# A helical minibinder against an Acinetobacter DUF4065 protein

A phenylalanine on one of the target's strands is the landmark of this site, with two helices of the starting binder gathered around its ring. The target is a DUF4065 domain-containing protein from Acinetobacter, possibly just one domain of it, and the binder has 81 residues.

Target sequence: MNNYSAMDVANFIVWYANNVLNRKSLTPLKLQKILYYVQGTFLADHNRPLFNEAIQKWQYGPVVPSVYFEFKDYGISHIDRPRSTFSFQQSEEGGLGFKFDDFDHTKIAVDSLVFNHISKVVELLIDERPFDLVNKTHAEIMWSRDQEKILNGIRDIEYCNEEVAQYFKENPLF

Starting binder: MKEAMLEMLRMIEREYRGSNPAAAEAAEELQSILENFPKISPEELNRRLRRVERLAVRVGESDDAVVRLIFYLERKIRQLQ

Predicted complex (target, then binder):
Amino acid sequence: MNNYSAMDVANFIVWYANNVLNRKSLTPLKLQKILYYVQGTFLADHNRPLFNEAIQKWQYGPVVPSVYFEFKDYGISHIDRPRSTFSFQQSEEGGLGFKFDDFDHTKIAVDSLVFNHISKVVELLIDERPFDLVNKTHAEIMWSRDQEKILNGIRDIEYCNEEVAQYFKENPLF
Amino acid sequence: MKEAMLEMLRMIEREYRGSNPAAAEAAEELQSILENFPKISPEELNRRLRRVERLAVRVGESDDAVVRLIFYLERKIRQLQ
Repeated sequence: MNNYSAMDVANFIVWYANNVLNRKSLTPLKLQKILYYVQGTFLADHNRPLFNEAIQKWQYGPVVPSVYFEFKDYGISHIDRPRSTFSFQQSEEGGLGFKFDDFDHTKIAVDSLVFNHISKVVELLIDERPFDLVNKTHAEIMWSRDQEKILNGIRDIEYCNEEVAQYFKENPLF
Repeated sequence: MKEAMLEMLRMIEREYRGSNPAAAEAAEELQSILENFPKISPEELNRRLRRVERLAVRVGESDDAVVRLIFYLERKIRQLQ
């Protein structure tokens, strides 16, 4: 069972939208919503999270903060490529090395269960307008129940995996 | 790898202690996690790492570089499991 970071999944969504679907419509806001639906439907279908980072409840819906900070510089523009990641390397002499690792889509592409799940959600949602996806998340009880706190500036309220799984079992996305 | 991460976390904690307590606190939590690894259960590890995620958001957008570094170190620690 592979353990993916939220950035692994986000980078795959970016890669898939650009390279398989040839879309120019994947903004940071839409990326966050697609990422949320990937995790939420995966929880419902497979009873485990795809990634372990929290999804937080922000003013414009669900956000994974690590992914937000990596892509926010795109603003309202299309994200045209995955983000390289910084990594430490330990040399064989025991010293510390640094490098940037380019994203490798094949790690998820060869994981057919995860690949099929992510691709289905992306294909369903990629052509939605970003604010329509925001409104969709606002209508879900997990977000709307906490609306007053969120709009008063509390940003660290997290989605609960068990509650999200139950919601999407009762309200399938597809 | 562990000692390099601990040294970097100590630098963050010292540099930001006065100017951005959330960054210093995130670094302290990551240090504690690394120093107790692997004695921490997977469930406790995730709970503590999610606290780091909340602290990183509190650092704010004025210091994106340290926020990204904190998230990078969190991801490396998740990979140690």

All structures and outcomes here are computed, with a model's judgment of the interface standing in for an experiment. Each variant mutates the best binder so far, called the template, and is compared with it.

## Helix 1 and the hydrophobic strands

Binder Met8 lies against that landmark, target Phe88, and against target Phe98. What does p.Met8Tyr do?

Prediction: No appreciable change. Tyrosine meets the same two rings, so either large side chain seems to serve. The template keeps methionine.

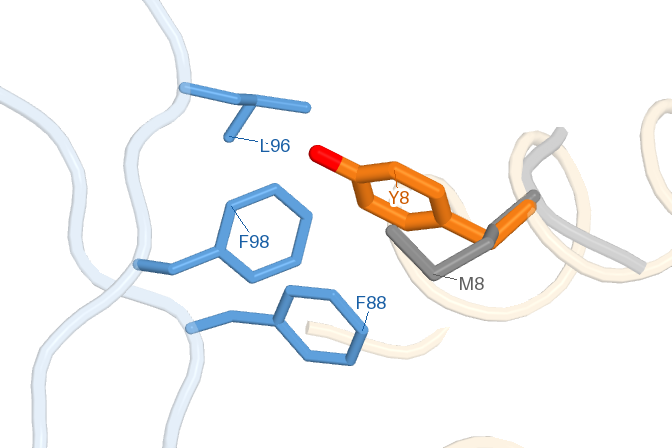
The p.Met8Tyr site with target Phe88, Leu96 and Phe98; in close-ups the old side chain is gray, the new one orange and the target blue. Dashes in these pictures mark polar contacts in a single prediction; a bond that most other predictions lack is treated as absent in the text.

Further along helix 1, Met11 has no steady contact with the target. Does p.Met11Lys matter?

Prediction: A gain, and Lys11 joins the template. Lysine makes no steady contact either, so the contacts leave this result unexplained.

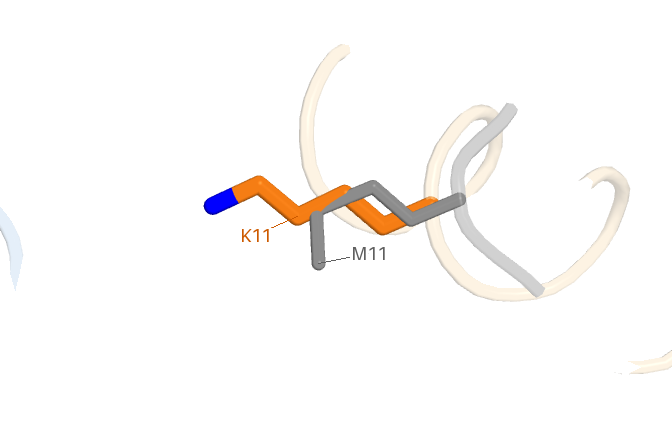
The p.Met11Lys site, with no target residue near enough to draw.

## The central helix and its flanks

Binder Met1 touches target Phe88, while Glu7 has no steady partner. Glu61, in a loop, hydrogen-bonds to target Tyr68 and pairs with target Lys72, and Arg78 rests on target Asn52 and Glu53. What follows from p.Met1Phe + p.Glu7Phe + p.Glu61Gln + p.Arg78Ile?

Prediction: A large loss, with no reliably placed complex. Removing charges from two polar contacts may contribute, but no single mutation can be blamed.

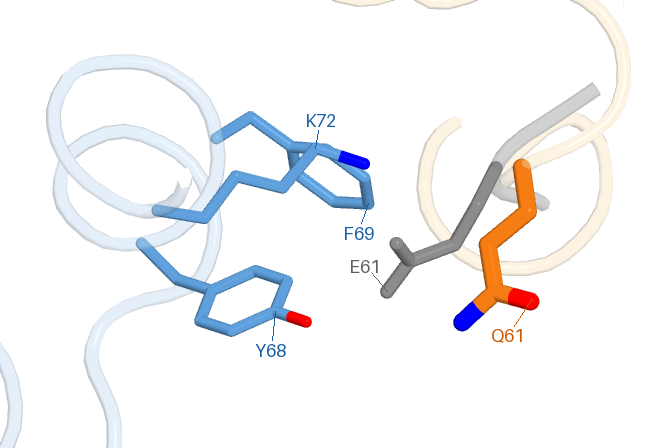
The p.Glu61Gln site with target Tyr68, Phe69 and Lys72.

Val67, on binder helix 4, sits against target Phe69. How does p.Val67Gly fare?

Prediction: A large loss. Glycine leaves the ring uncovered, and the surroundings shift: binder Val57 loses target Trp58, and binder Arg58 loses target Asp156, although new contacts form elsewhere. Valine probably helps seat the helix, which glycine may also make more flexible.

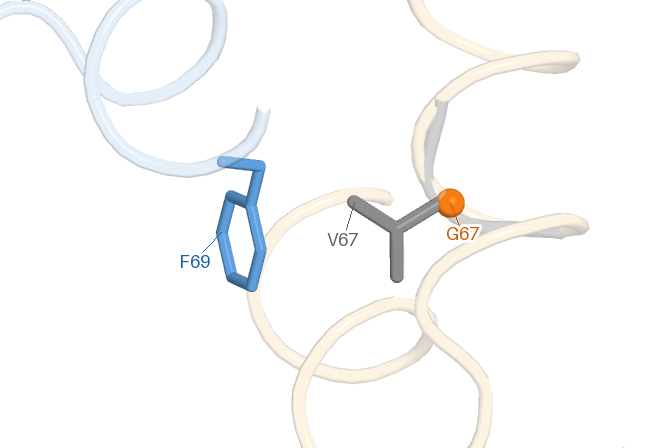
The p.Val67Gly site with target Phe69.

Binder Ala4, on helix 1, touches target Leu96. And what of p.Ala4Gly?

Prediction: Harmless, and not adopted. The contact disappears, suggesting that this methyl group contributes little.

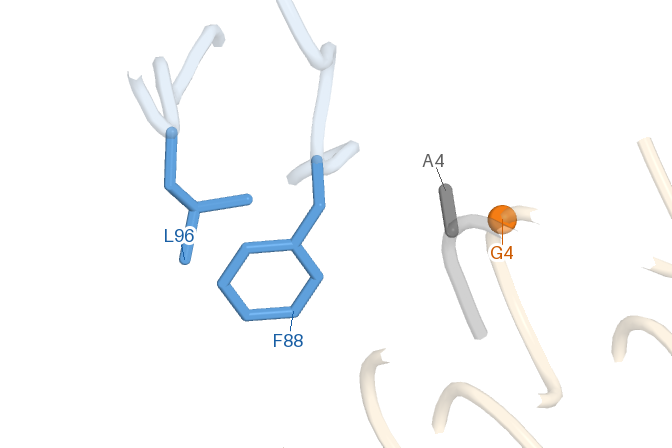
The p.Ala4Gly site with target Phe88 and Leu96.

## The polar face opposite helix 3

Binder Glu53 touches the target's own Glu53 and hydrogen-bonds to the target backbone at Ala54. Binder Arg54 meets target Asp156 and pairs with Glu158. Met8 lies on the target's two phenylalanines, and Leu69 has no steady partner. What about p.Met8Gln + p.Glu53Asn + p.Arg54Met + p.Leu69Arg?

Prediction: Binding is predicted to be greatly impaired. Gln8 keeps its neighbours and Arg69 reaches target Phe98, but Asn53 and Met54 only graze the target. Binder Arg50 also loses its hydrogen bond and salt bridge, so a weakened polar network is a plausible cause.

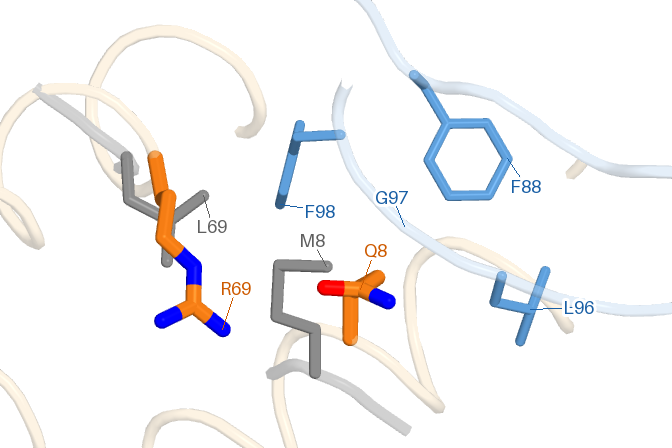
The p.Met8Gln + p.Leu69Arg sites with target Phe88, Leu96, Gly97 and Phe98.

Take binder Arg54 alone, with its salt bridge to target Glu158. Where does p.Arg54Lys leave us?

Prediction: About level, so arginine stays. Lysine still touches target Asp156 and Glu158 without the salt bridge, which therefore looks dispensable.

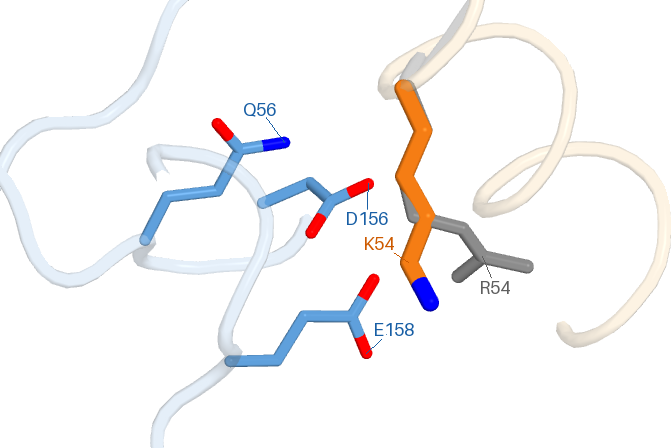
The p.Arg54Lys site with target Gln56, Asp156 and Glu158.

## Along helix 4

Near the helix's end, binder Arg78 lies on target Asn52 and Glu53. What is the effect of p.Arg78Asp?

Prediction: Very harmful, leaving no dependable binding arrangement. A short acidic side chain probably loses arginine's reach while facing a like charge on target Glu53.

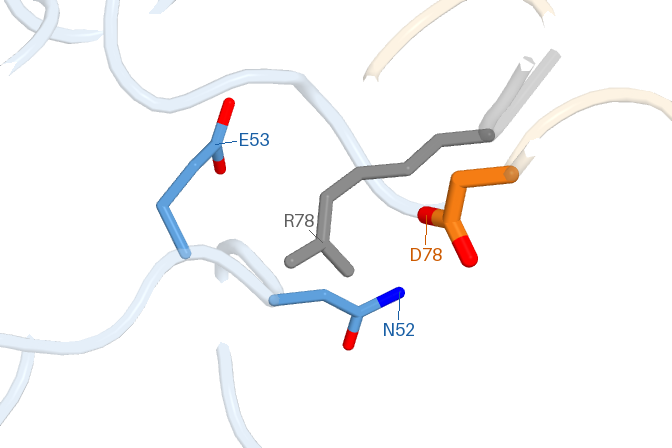
The p.Arg78Asp site with target Asn52 and Glu53.

Binder Tyr72 covers target Phe86, Ser87 and Phe88, hydrogen-bonding to the backbone of both phenylalanines. What happens with p.Tyr72Ala?

Prediction: A gain, and Ala72 enters the template. Alanine gives up the hydrogen bonds but still touches both phenylalanines. Binder Leu69 now reaches target Phe88, and Met1 reaches target Gln89 and Gln90. The smaller side chain may let the strand settle closer against both helices.

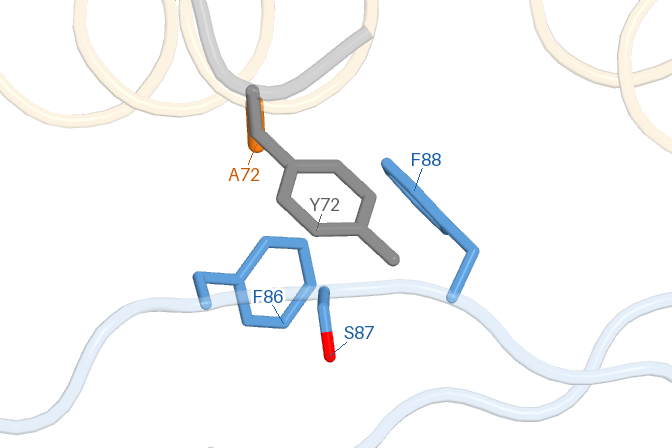
The p.Tyr72Ala site with target Phe86, Ser87 and Phe88.

One turn on, binder Lys76 leans on target Phe88. Does p.Lys76Gln make a difference?

Prediction: Essentially none, and lysine remains. Glutamine keeps the contact and adds a hydrogen bond to that residue's backbone, without evident benefit.

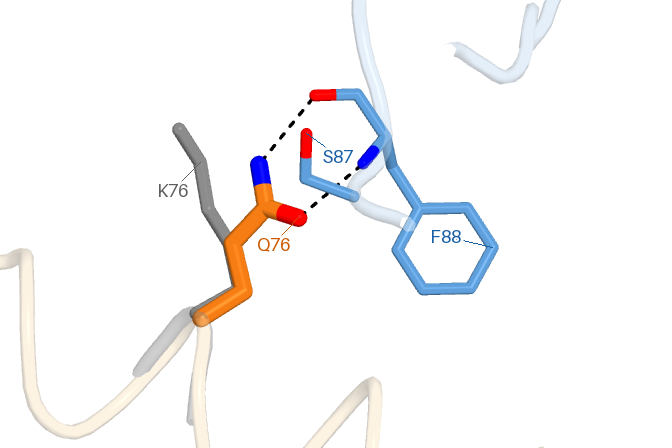
The p.Lys76Gln site with target Ser87 and Phe88.

## The acidic patch and the strand edge

Binder Arg50 pairs with target Glu158 and hydrogen-bonds to the target backbone at Asn52, as binder Glu53 does at Ala54. Arg68 pairs with target Glu70, and Leu73 touches target Phe88. How does p.Arg50Glu + p.Glu53Asp + p.Arg68Met + p.Leu73Ile turn out?

Prediction: A large loss. Ile73 keeps its contact, and Met68 touches target Phe69 and Glu70, but both salt bridges and both backbone hydrogen bonds go. Glu50 also sits near the like charge of target Glu158. These polar changes are likely culprits, though none is isolated.

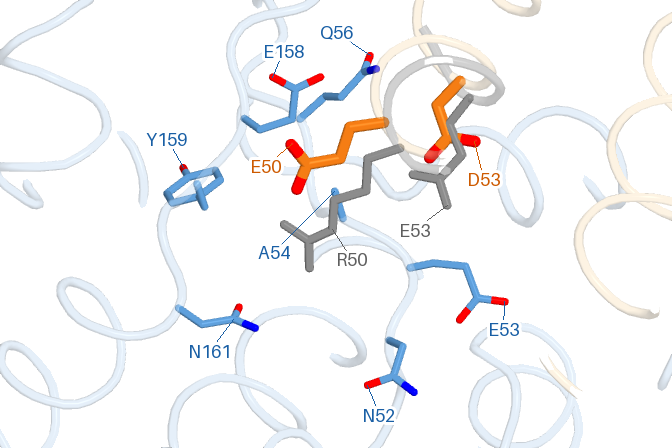
The p.Arg50Glu + p.Glu53Asp sites with target Asn52, Glu53, Ala54, Gln56, Glu158, Tyr159 and Asn161.

Binder Ala4 now touches target Gly95 and Leu96, and Leu69 touches target Phe86 and Phe88. Binder Glu53 holds the target backbone, and Arg78 lies beside target Asn52 and Glu53. What comes of p.Ala4Leu + p.Glu53Asp + p.Leu69Ile + p.Arg78Lys?

Prediction: Strongly harmful. Leu4 adds target Gln90, and Lys78 forms a salt bridge with target Glu53, yet Asp53 and Ile69 make only glancing contact. Aspartate may be too short to reach the backbone, one of several possible causes.

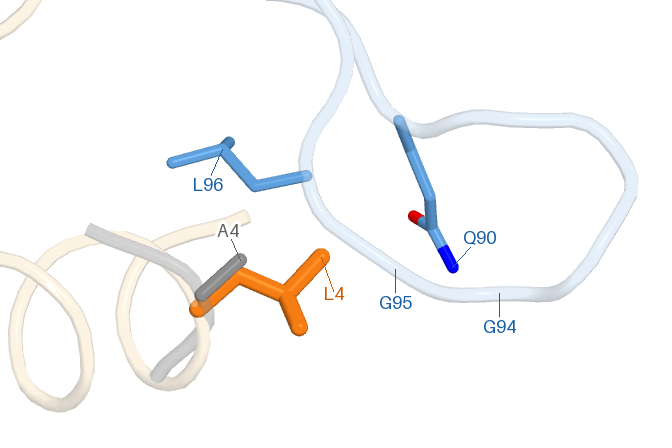
The p.Ala4Leu site with target Gln90, Gly94, Gly95 and Leu96.

In this template, binder Met8 touches target Phe88 and Leu96. How does p.Met8Tyr behave here?

Prediction: Neutral again, so methionine stays. Tyrosine keeps target Leu96 and swaps Phe88 for Phe98, apparently an even trade.

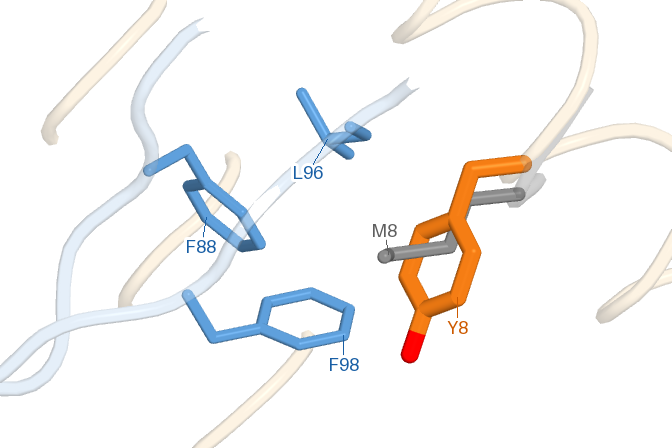
The p.Met8Tyr site with target Phe88, Leu96 and Phe98.

Binder Met1 spans target Phe88, Gln89, Gln90 and Leu96. Binder Arg54 and Arg68 pair with target Glu158 and Glu70, respectively, and Arg75 hydrogen-bonds to the backbone of target Phe86. What does p.Met1Phe + p.Arg54Asn + p.Arg68Asn + p.Arg75Phe bring?

Prediction: A large loss, with the binder's position left uncertain. Stripping away arginines may weaken attraction to the acidic residues, but Phe1 could also contribute.

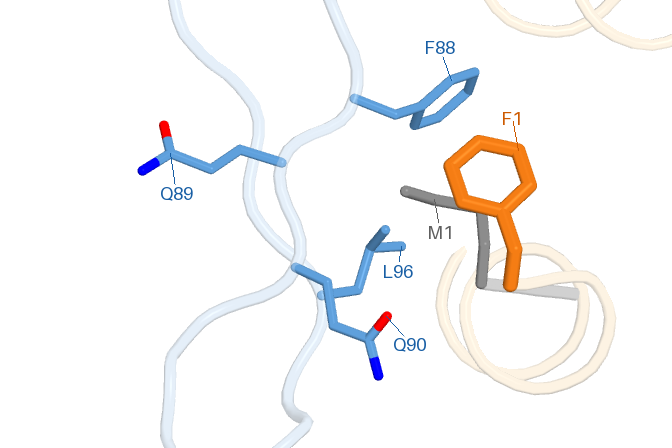
The p.Met1Phe site with target Phe88, Gln89, Gln90 and Leu96.

Return to binder Arg54, beside target Asp156 and Glu158. What about p.Arg54His?

Prediction: Little changes, and the template stands. Histidine hydrogen-bonds to target Gln56, Asp156 and Glu158, which may make up for the salt bridge.

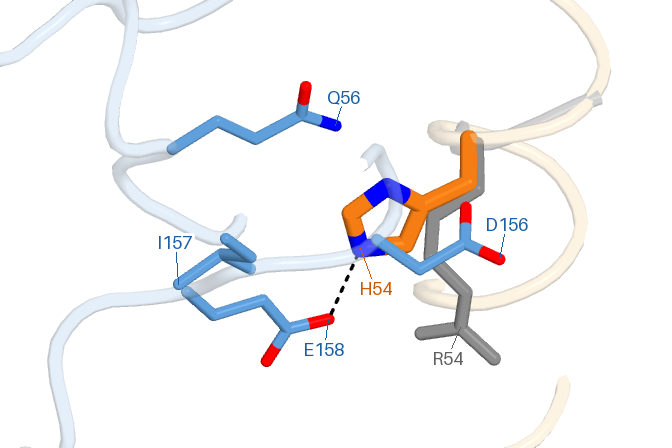
The p.Arg54His site with target Gln56, Asp156, Ile157 and Glu158.

Binder Arg50 links target Asn52 and Glu158, and Val67 rests on target Phe69. Glu74 brushes target Glu53, which Arg78 also touches. How does p.Arg50Thr + p.Val67Ile + p.Glu74Arg + p.Arg78Tyr compare?

Prediction: A large loss, and no trustworthy complex to inspect. Losing both arginines around target Asn52 is a reasonable suspect, though the mutations cannot be separated.

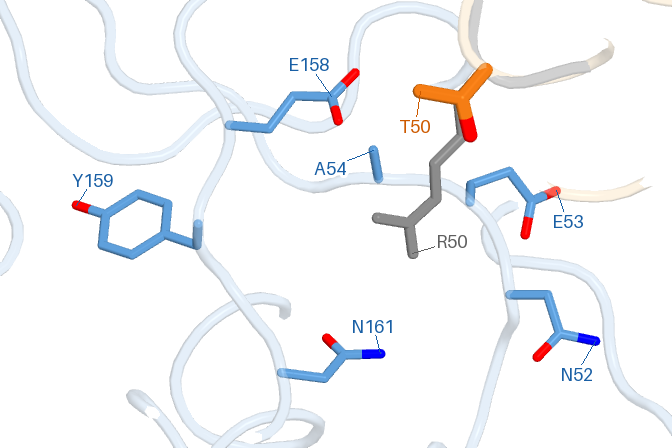
The p.Arg50Thr site with target Asn52, Glu53, Ala54, Glu158, Tyr159 and Asn161.

## Around target Phe88 and Leu96

Binder Glu7 and Pro38, the latter in helix 2, have no steady target contacts. Met8 touches target Phe88 and Leu96, and Leu73 touches Phe88. What results from p.Glu7Ala + p.Met8Tyr + p.Pro38Glu + p.Leu73Phe?

Prediction: Binding is predicted to improve, and all four mutations enter the template. Tyr8 meets target Leu96 and Phe98, Phe73 covers Phe88 and Leu96, and Ala7 and Glu38 have no steady partners. Fuller hydrophobic packing or steadier helices could explain the gain. Tyr8 was neutral alone, and no single mutation can take the credit.

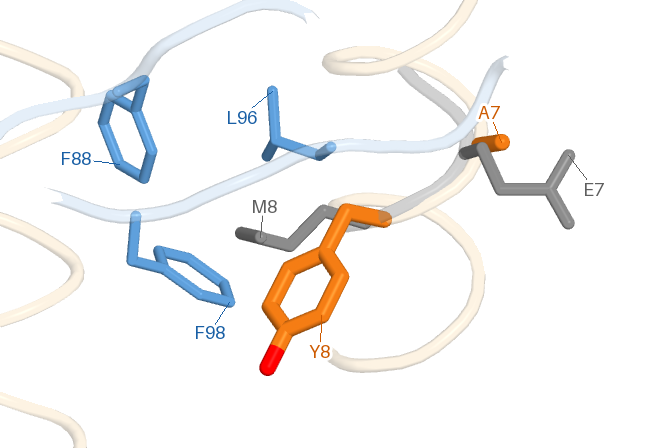
The p.Met8Tyr + p.Glu7Ala sites with target Phe88, Leu96 and Phe98.

Binder Lys76 still lies against target Phe88. What does p.Lys76Phe do?

Prediction: No real change, so lysine is kept. Phenylalanine touches the same residue, and a few contacts appear elsewhere. With lysine, glutamine and phenylalanine all serving, this position seems permissive.

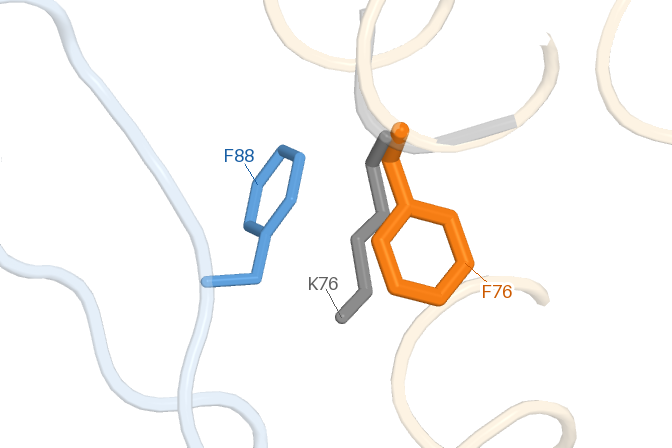
The p.Lys76Phe site with target Phe88.

## The whole interface

The best design carries p.Glu7Ala + p.Met8Tyr + p.Met11Lys + p.Pro38Glu + p.Tyr72Ala + p.Leu73Phe. It shows a large predicted gain over the start, with a confidently modelled interface.

Final binder: MKEAMLAYLRKIEREYRGSNPAAAEAAEELQSILENFEKISPEELNRRLRRVERLAVRVGESDDAVVRLIFAFERKIRQLQ

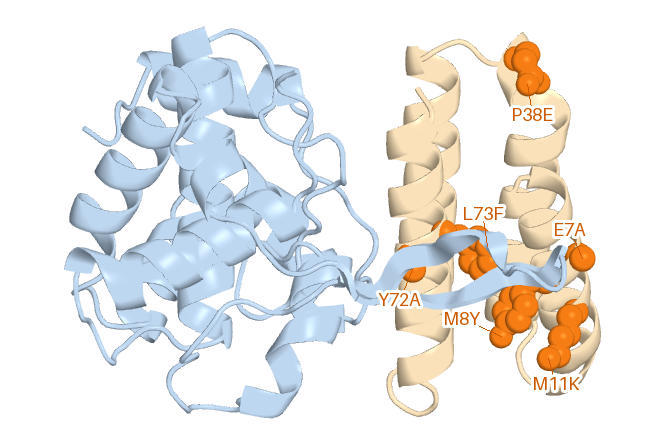
The final complex, with the target pale blue, the binder pale orange and side chains that differ from the start as orange spheres.

What does this target want? On its strands, the predictions favor a small binder residue at 72, with hydrophobic Met1, Tyr8, Leu69 and Phe73 covering target Phe86, Phe88, Leu96 and Phe98. At the centre they favor keeping Val67 against target Phe69, alongside binder Phe71 and Val57.

On the polar side, the favored design keeps long charged side chains: binder Arg50 and Glu53 reaching the target backbone, Glu61 pairing with target Lys72, and Arg78 beside target Asn52. Positions 50, 53 and 61 change only in combinations, so their individual importance is uncertain. Position 54 accepts arginine, lysine or histidine, and positions 4, 8 and 76 allow some latitude.

The predictions argue against glycine at 67, aspartate at 78, a return to tyrosine at 72, and removing several polar contacts at once.